Antibody side chains at a helix and loop site on a bacterial FtsK gamma domain-containing protein

This site asks a binder to cover a largely nonpolar helix face while accommodating the arginines, glutamates and exposed backbone beside it. The target is a bacterial FtsK gamma domain-containing protein, and the binder is an antibody Fv. All structures and outcomes here are model predictions, untested by experiment.

Target sequence: MEVSMHEALEPPLSHDETYGRAVAIVLGRREASVSLVQRHLRLGYRATCALFERMQAEGLVAPATGKAKEWVLIREPHE

Starting binder: VH: QVQLQQPGAELVKPGTSMKLSCKASGYDITSDFMHWVKQRPGQGLEWIGMILQKYNFTKYNENFKSKATLTVDKSSSTAYMQFSSLTSEDSAVYYCVRVPYGKKRNLYAGIYWGQGTTLTVSS VL: DIVLTQSPASLAVSLGQRATISCRASESVIFNGNNELHWYQQKPGQPPKLLIFRASNLQSGIPVRFSGSGSRTDFTLTINPVEADDVATYYCHQTSSFPYTFGSGTKLEIK

Predicted complex (target, then binder):
């Protein structure tokens, strides 16, 4: 395996850009699912959980029934 | 203090395209939802869609996907709804509505409606 | 689309009496454990004004004579006692699923 081939690939999105896309997926699907975001963004489990922890800090999601690494959408603000 | 300024009235000819504007002040227009709502005379309210520009998120009512495009210009702090091709059925009052996003605990107190633009499409 | 059917379409109530407005949803408006059904008041020439959010929560600055009740598909707005300032059209509004929708409206008048 060549290290230079990995460097020739399109660079990954920045952390903030990846976060923005994750938020848009959760809002559009109305589903705070780690596996959903993983599939759409092609991310690993831990990287995706970090995005959800940031969403929780922003008030978009909350922990599901006190379970670690599981979330529910605190619904978008009403109109 | 949050304010949303909309032109009071617009008169346009059928078949043209145009943008309705909604100028925001008192907050960062890109960081909260902006909704658009249509009200025809003597009829109820129709939700057109919403935009959260910070995360490049838009959602449309299917009935308006071919009619309207929502955008936000941060530099002018203005939200726009652009019509693709106006007909008399587009004559209505159009409201922009700011809805807070995220971590604010007083979310409902932050909902603010513009005064509306009366759009008249007439030949 | 969730259809919100309001009844009656118009209502005339004496000052000091109770007004009751119904909103029935074609599907449950529960999202993530909450009833996403809201009530708005609209007077001529003004934008709608939020009265009640999530079925029963009174918005800041709204008089306590407004109250909301119900769940899932059947909701009620109650105005008691009715005052002259309450002459308006009332709309229910759901934000449980896209597209968001409004009820057909109930016009309240003083007789």
């Amino acid at each position: 395996m060549e290290v230079s081939m990995h460097e020739a690939l399109e660079p990954p999105l920045s952390h903030d850009e990846t976060y923005g896309r994750a938020v848009a997926i959760v809002l559009g699907r109305r589903e705070a699912s780690v596996s959903l975001v993983q599939r759409h963004l092609r991310l690993g489990y831990r990287a995706t959980c970090a995005l959800f922890e940031r969403m929780q800090a922003e008030g978009l999601v909350a922990p599901a029934t006190g379970k670690a690494k599981e979330w529910v959408l605190i619904r978008e603000p009403h109109e | 203090q949050v304010q949303l300024q909309q032109p009071g009235a617009e008169l346009v000819k059928p078949g043209t395209s145009m943008k309705l504007s909604c100028k925001a002040s008192g907050y960062d227009i890109t960081s909260d939802f902006m909704h658009w709502v249509k009200q025809r005379p003597g009829q109820g309210l129709e939700w057109i869609g919403m935009i959260l520009q910070k995360y490049n998120f838009t959602k449309y009512n299917e009935n308006f996907k071919s009619k309207a495009t929502l955008t936000v210009d941060k530099s002018s702090s203005t939200a726009y709804m652009q019509f693709s091709s106006l007909t008399s059925e587009d004559s209505a009052v159009y409201y922009c509505v700011r809805v807070p996003y995220g971590k604010k605990r007083n979310l409902y107190a932050g909902i603010y409606w513009g005064q509306g633009t009366t759009l008249t499409v007439s030949s | 689309d969730i259809v919100l059917t309001q009844s009656p379409a118009s209502l005339a109530v004496s000052l000091g009496q109770r007004a009751t407005i119904s909103c029935r949803a074609s599907e449950s408006v529960i999202f993530n454990g909450n009833n996403e059904l809201h009530w708005y008041q609209q007077k001529p020439g003004q934008p709608p004004k939020l009265l009640i959010f999530r079925a029963s929560n009174l918005q800041s600055g709204i008089p306590v004579r407004f109250s909301g009740s119900g769940s899932r598909t059947d909701f009620t707005l109650t105005i008691n006692p009715v005052e002259a300032d309450d002459v308006a059209t009332y709309y229910c509004h759901q934000t449980s699923s896209f597209p968001y929708t409004f009820g057909s409206g109930t016009k309240l008048e003083i007789k």

Numbering runs sequentially along each chain. Binder residues are marked heavy or light, and unmarked residues belong to the target. Each step modifies the current lead, initially the starting binder.

Step 1 makes heavy Tyr101→Phe/Lys103→Val/Ile111→Val and light Asn34→Tyr. The first two original residues hydrogen-bond to Glu58, heavy Ile111 lies against His78 and Glu79, and light Asn34 has no stable contact. Carrying these swaps, the Fv is predicted to be a weaker binder than the current lead. No reliable pose emerges, although losing the tyrosine hydroxyl may contribute.

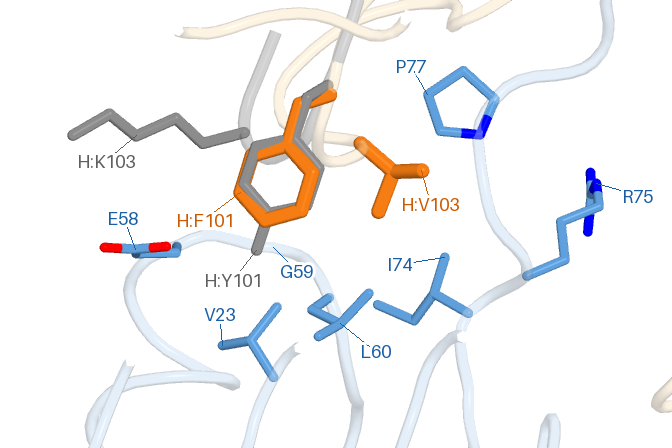
Heavy Lys103→Val/Tyr101→Phe overlaid on the earlier pose near Glu58 and Leu60, with old side chains gray, new ones orange and target residues blue. Here and below, any dashes link polar atoms that lie close in one sampled model; only those that persist from model to model count as bonds in the text.

Step 2 combines heavy Tyr101→Arg/Ile111→Leu with light Asn32→Phe. Besides the heavy-chain contacts just described, it alters a hydrogen bond from light Asn32 to the Leu73 backbone. The variant is expected to bind far less avidly. Its placement is uncertain, but a phenylalanine side chain cannot supply that bond.

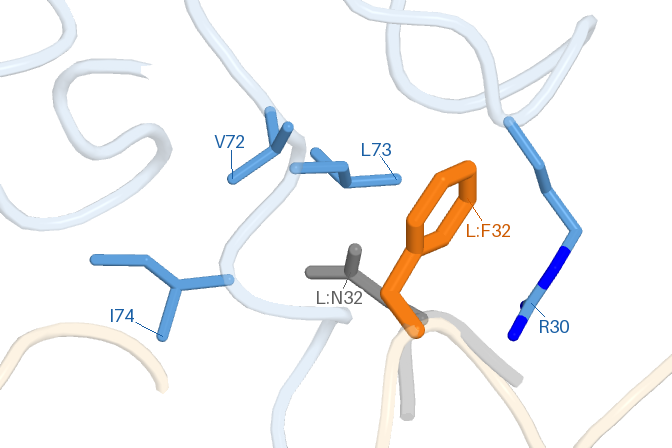
Light Asn32→Phe overlaid on the earlier pose near Val72 and Leu73.

Step 3, light Phe31→Gln/Thr95→His, replaces a ring resting on Arg30 and Leu73 and a residue whose backbone bonds to Arg30. This variant is predicted to show much weaker binding. The model cannot place it confidently; glutamine may cover Leu73 poorly.

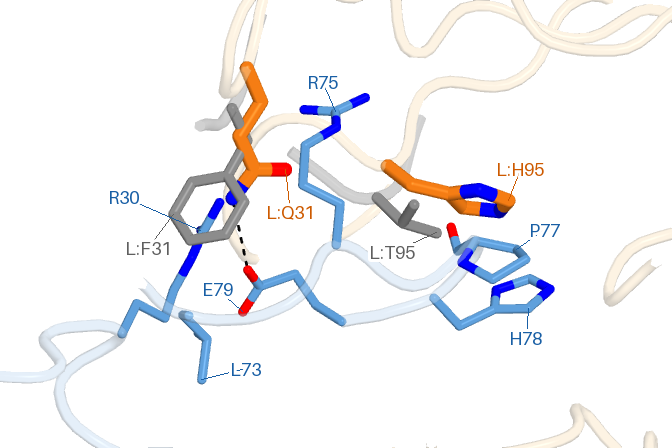
Light Phe31→Gln/Thr95→His with Arg30, Leu73 and His78.

Step 4 is heavy Phe33→Pro/Leu107→Tyr. The phenylalanine contacts Leu27 and Pro77, while the leucine has no lasting partner. The pair seems to diminish computed affinity greatly. No dependable pose results, perhaps because proline shortens the side chain and constrains CDR-H1.

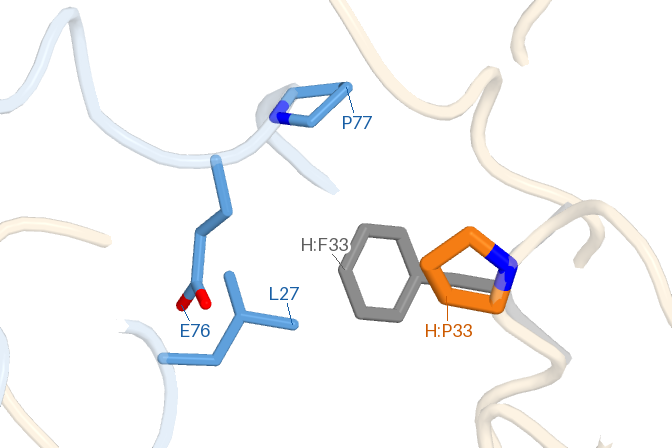
Heavy Phe33→Pro overlaid on the earlier pose near Leu27 and Pro77.

Step 5 makes heavy Tyr55→Glu/Pro100→Val/Tyr108→Trp and light Phe53→Leu. Heavy Tyr55 covers Tyr19, Gly20 and Val23 and bonds to Glu58, heavy Tyr108 meets His78, and the others lack steady contacts. Versus the current lead, the variant is predicted to bind far worse. Its pose is unresolved, though a carboxylate plausibly suits neither the nonpolar helix face nor Glu58.

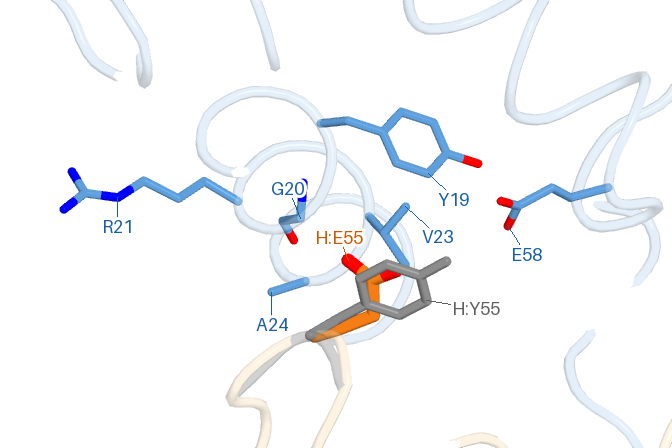
Heavy Tyr55→Glu overlaid on the earlier pose near Tyr19, Val23 and Glu58.

Step 6 pairs heavy Lys103→Asn with light Phe98→Arg. The lysine touches Glu58 and bonds with it backbone to backbone, and the phenylalanine leans on Arg30. If these swaps are made, the binder is expected to bind better, and it becomes the current lead. Light Arg98 forms a salt bridge with Glu76 and bonds to the Leu27 and Gly28 backbone, while heavy Asn103 meets Gly59. These gains may outweigh the like charge of nearby Arg30 and some lost contacts at Glu79, though neither swap is tested alone.

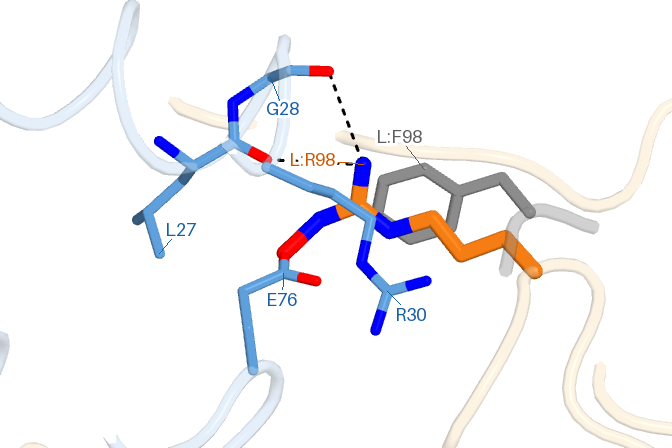
Light Phe98→Arg with Leu27, Gly28, Arg30 and Glu76.

Step 7, heavy Tyr55→Val and light Ser97→Ala, changes the ring on the helix and a serine that grazes Arg30. Carrying both, the Fv is modelled as a weaker binder than the current lead. The alanine still grazes Arg30. The valine keeps Gly20 and Val23 but loses Tyr19 and Glu58, suggesting that it is too short.

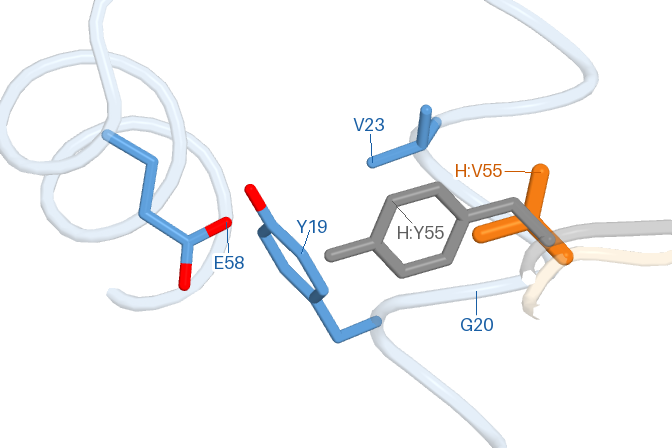
Heavy Tyr55→Val with Tyr19, Gly20, Val23 and Glu58.

Step 8 makes heavy Tyr55→Phe/Leu107→Asp and light Tyr100→Lys. Heavy Tyr55 sits as before, heavy Leu107 now rests on Arg75 and His78, and light Tyr100 skims Glu76 and Pro77. The variant is predicted to bind more avidly, and all three swaps carry forward. Heavy Phe55 keeps the helix packing without the Glu58 bond, so the ring seems to matter more than the hydroxyl. The new charged residues find no steady partners. The gain may arise elsewhere, as heavy Tyr101 bonds to Tyr19 and heavy Asn103 pairs backbones with Gly59 and reaches Arg75.

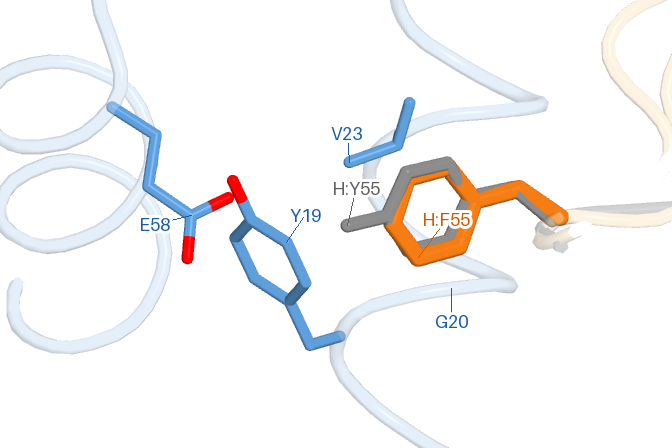
Heavy Tyr55→Phe with Tyr19, Gly20, Val23 and Glu58.

Step 9 is heavy Phe55→Tyr/Gly102→Ser/Asn103→Gln/Ile111→Val. The phenylalanine covers the helix, the glycine brushes Glu58, Gly59 and Arg75, the asparagine holds Gly59 and Arg75, and the isoleucine has lost steady contact. This variant is expected to show much stronger binding, and becomes the current lead. Heavy Gln103 retains the Gly59 bond, adds one to Arg75 and lies against Ile74 and Pro77, while the backbone of heavy Arg105 also bonds to Arg75. The other swaps change contacts little, so glutamine's longer reach is a plausible, though not isolated, cause.

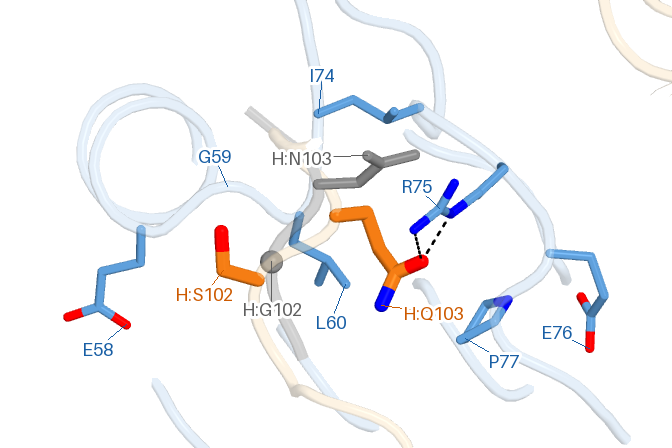
Heavy Asn103→Gln/Gly102→Ser with Gly59, Ile74, Arg75 and Pro77.

Step 10 makes heavy Leu52→Tyr/Tyr101→Leu/Arg105→Val/Tyr108→Trp. Heavy Leu52 grazes Val23 and Leu27, and heavy Tyr101 bonds to Tyr19 amid Val23, Glu58 and Leu60. The other two engage Arg75, with heavy Tyr108 also on His78. The set seems to diminish predicted affinity sharply. Without a trustworthy pose, the cause cannot be assigned.

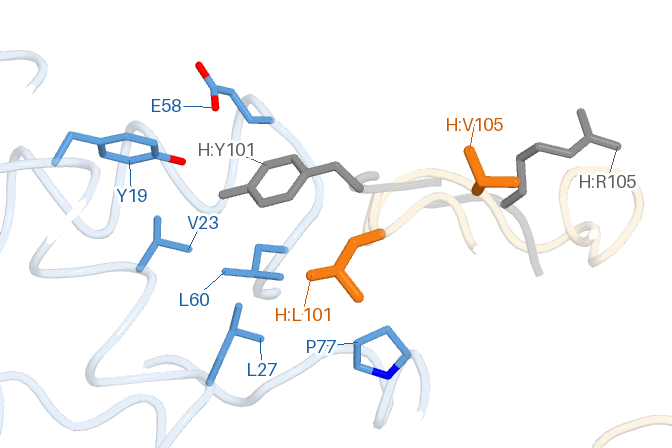
Heavy Tyr101→Leu/Arg105→Val overlaid on the earlier pose near Tyr19, Leu60 and Pro77.

Step 11 pairs heavy Tyr101→Leu, at the same Tyr19 contact, with light Thr95→Leu, where the threonine now touches His78. Versus the current lead, this is predicted to bind far worse. Light Leu95 picks up Arg30, Glu76 and Glu79, but heavy Leu101 keeps only Leu60. Leucine probably cannot replace the combined ring and hydroxyl.

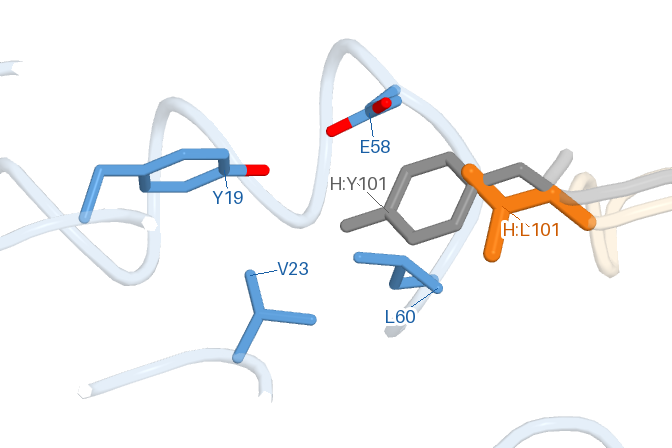
Heavy Tyr101→Leu with Tyr19, Val23, Glu58 and Leu60.

Step 12, heavy Tyr55→Lys/Phe57→Leu/Arg105→Leu/Tyr108→Leu, alters two residues at Arg75 and two rings on the helix, where heavy Phe57 covers Ala24, Leu27 and Gly28. If these swaps are made, the binder is expected to bind much worse. No convincing pose appears, possibly because so much flat aromatic surface is removed.

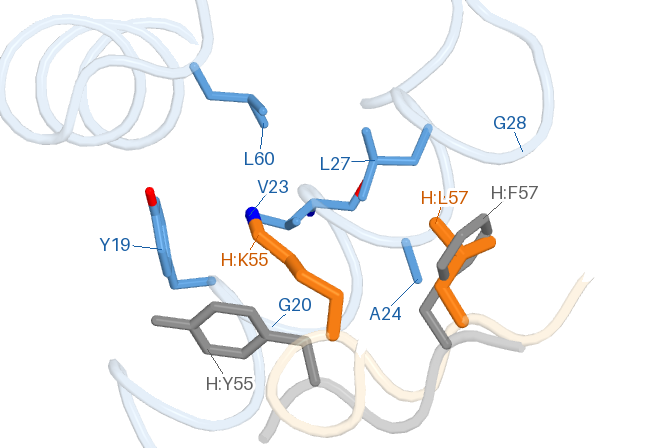
Heavy Tyr55→Lys/Phe57→Leu overlaid on the earlier pose near Tyr19, Val23 and Leu27.

Step 13 makes heavy Asn106→Gly and light Ser96→Thr/Ser97→Val. The asparagine backbone bonds to Arg75, light Ser96 bonds likewise to Arg30, and light Ser97 only brushes Arg30. Carrying these swaps, the Fv is predicted to be a far weaker binder. The Arg30 contacts persist, but heavy Gly106, Gln103 and Arg105 all lack their bonds to Arg75. Glycine may loosen the CDR-H3 shape that holds this arginine.

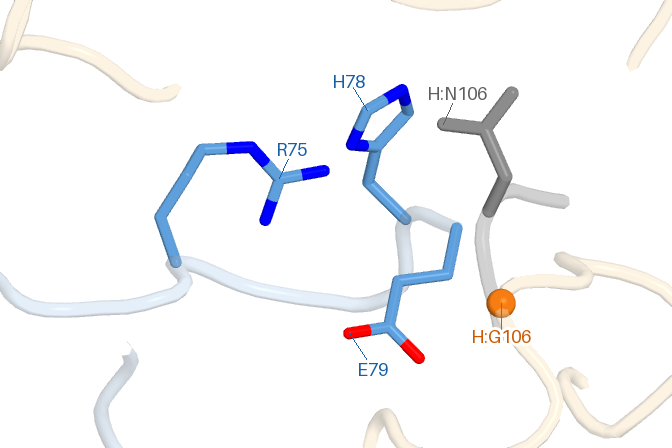
Heavy Asn106→Gly with Arg75, His78 and Glu79.

Step 14 combines heavy Tyr55→Phe/Phe57→Asn/Gln103→His with light Arg54→Ser. Alongside the helix rings and the glutamine at Arg75, it changes an arginine that bonds to the Ile74 backbone and lies against Arg75. The variant is expected to bind far less avidly. It has no settled pose, but step 8 tolerated heavy Phe55, making the other swaps likelier causes.

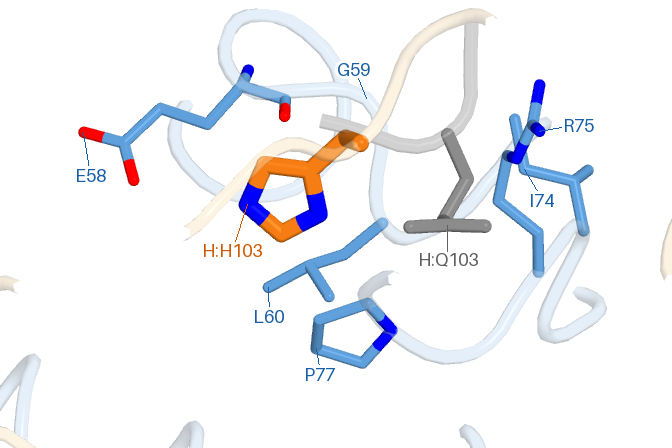
Heavy Gln103→His with Gly59, Ile74, Arg75 and Pro77.

Step 15 is heavy Phe57→His with light Glu36→Asp/Ser97→Thr. The phenylalanine covers the helix, and the light-chain residues just reach Arg75 and Arg30, respectively. This variant is predicted to show much weaker binding. The pose changes, with heavy His57 on Ile74 and light Asp36 in a salt bridge with Arg75. A more polar ring may fail to anchor the helix.

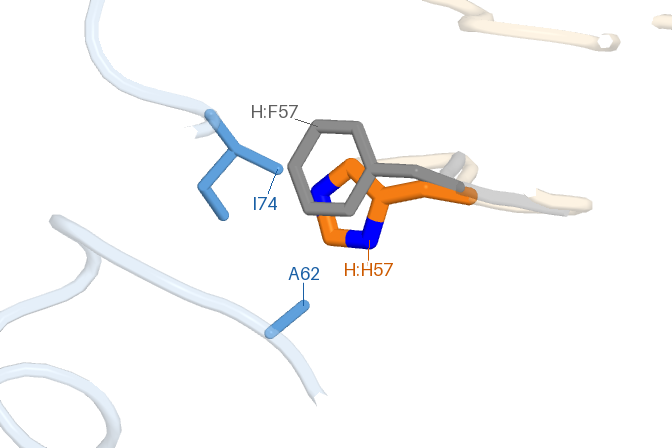
Heavy Phe57→His near Ala62 and Ile74, with the old binder overlaid on the new pose.

Step 16 makes heavy Tyr101→Trp/Ser102→Ala/Tyr108→His and light Ser96→Val. The originals respectively bond to Tyr19, graze Glu58 and Gly59, cover Arg75 and His78, and bond to Arg30. The set seems to diminish modelled affinity greatly. Heavy Trp101 trades Tyr19 for a Glu58 bond, heavy His108 makes only glancing contact, and heavy Gln103 loses its Gly59 bond. The Arg30 bond survives, so a displaced CDR-H3 is the likelier explanation.

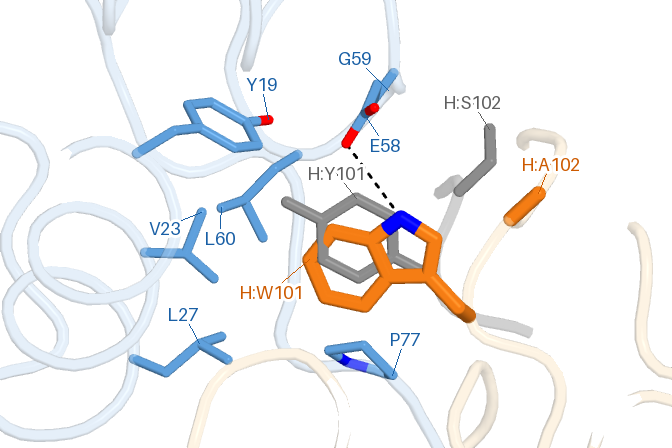
Heavy Tyr101→Trp/Ser102→Ala with Tyr19, Val23, Glu58 and Leu60.

Step 17, heavy Gln103→Trp/Tyr108→Leu, replaces two side chains lying against Arg75. Versus the current lead, it is predicted to bind far worse. The tryptophan contacts only Pro77, which the leucine scarcely reaches. Both release Arg75 and the Gly59 bond goes, suggesting that nonpolar bulk cannot substitute for this polar fit.

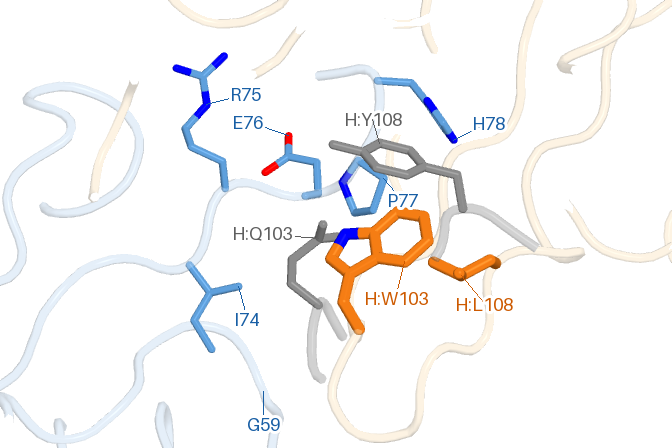
Heavy Gln103→Trp/Tyr108→Leu with Gly59, Arg75, Pro77 and His78.

Step 18 makes heavy Phe33→Asn/Asn106→Leu and light Glu36→Lys/Ser97→Asp. Heavy Phe33 spans Leu27 and Pro77, heavy Asn106 bonds to Arg75, and the light-chain pair skim Arg75 and Arg30. If these swaps are made, the binder is expected to bind much worse. Its pose is undetermined; lost ring packing and a lysine near Arg75 could both contribute.

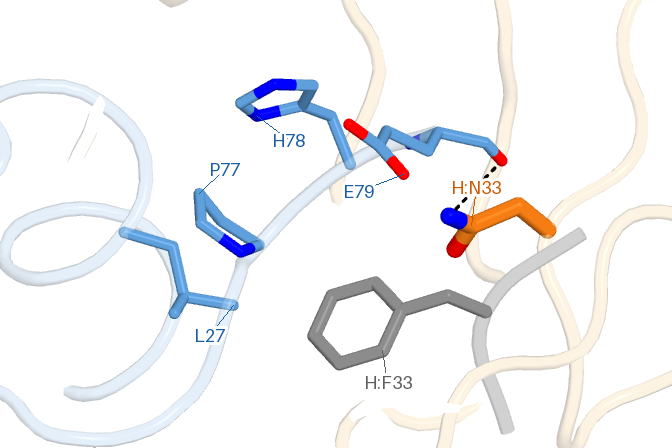
Heavy Phe33→Asn near Leu27 and Pro77.

The best design is that of step 9, with a confident modelled interface and far better predicted binding than the start. It carries heavy Gly102→Ser/Lys103→Gln/Leu107→Asp/Ile111→Val and light Phe98→Arg/Tyr100→Lys.

Final binder: VH: QVQLQQPGAELVKPGTSMKLSCKASGYDITSDFMHWVKQRPGQGLEWIGMILQKYNFTKYNENFKSKATLTVDKSSSTAYMQFSSLTSEDSAVYYCVRVPYSQKRNDYAGVYWGQGTTLTVSS VL: DIVLTQSPASLAVSLGQRATISCRASESVIFNGNNELHWYQQKPGQPPKLLIFRASNLQSGIPVRFSGSGSRTDFTLTINPVEADDVATYYCHQTSSRPKTFGSGTKLEIK

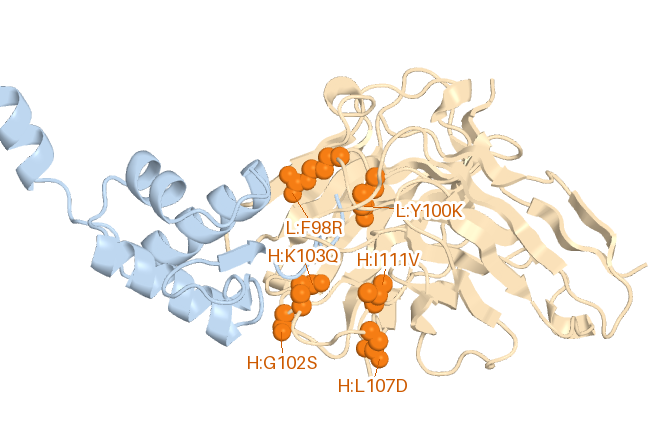
The final complex, with the target pale blue, the binder pale orange and side chains that differ from the start as orange spheres.

Since swaps always came in groups, individual preferences remain inferences. The predictions favor aromatic cover of the helix from Tyr19 to Gly28, using heavy Phe33, heavy Phe57, tyrosine or phenylalanine at heavy 55, and heavy Tyr101 with its bond to Tyr19. Around Arg75 they favor heavy Gln103, heavy Tyr108 and backbone bonds from heavy residues 105 to 107. Near Arg30 they favor light Arg98, linking Glu76 to the helix end, with light Phe31 and light Asn32 holding Leu73. They disfavor small, polar or charged replacements for the helix-facing rings, bulky rings at heavy 103, and changes that loosen CDR-H3 around Arg75.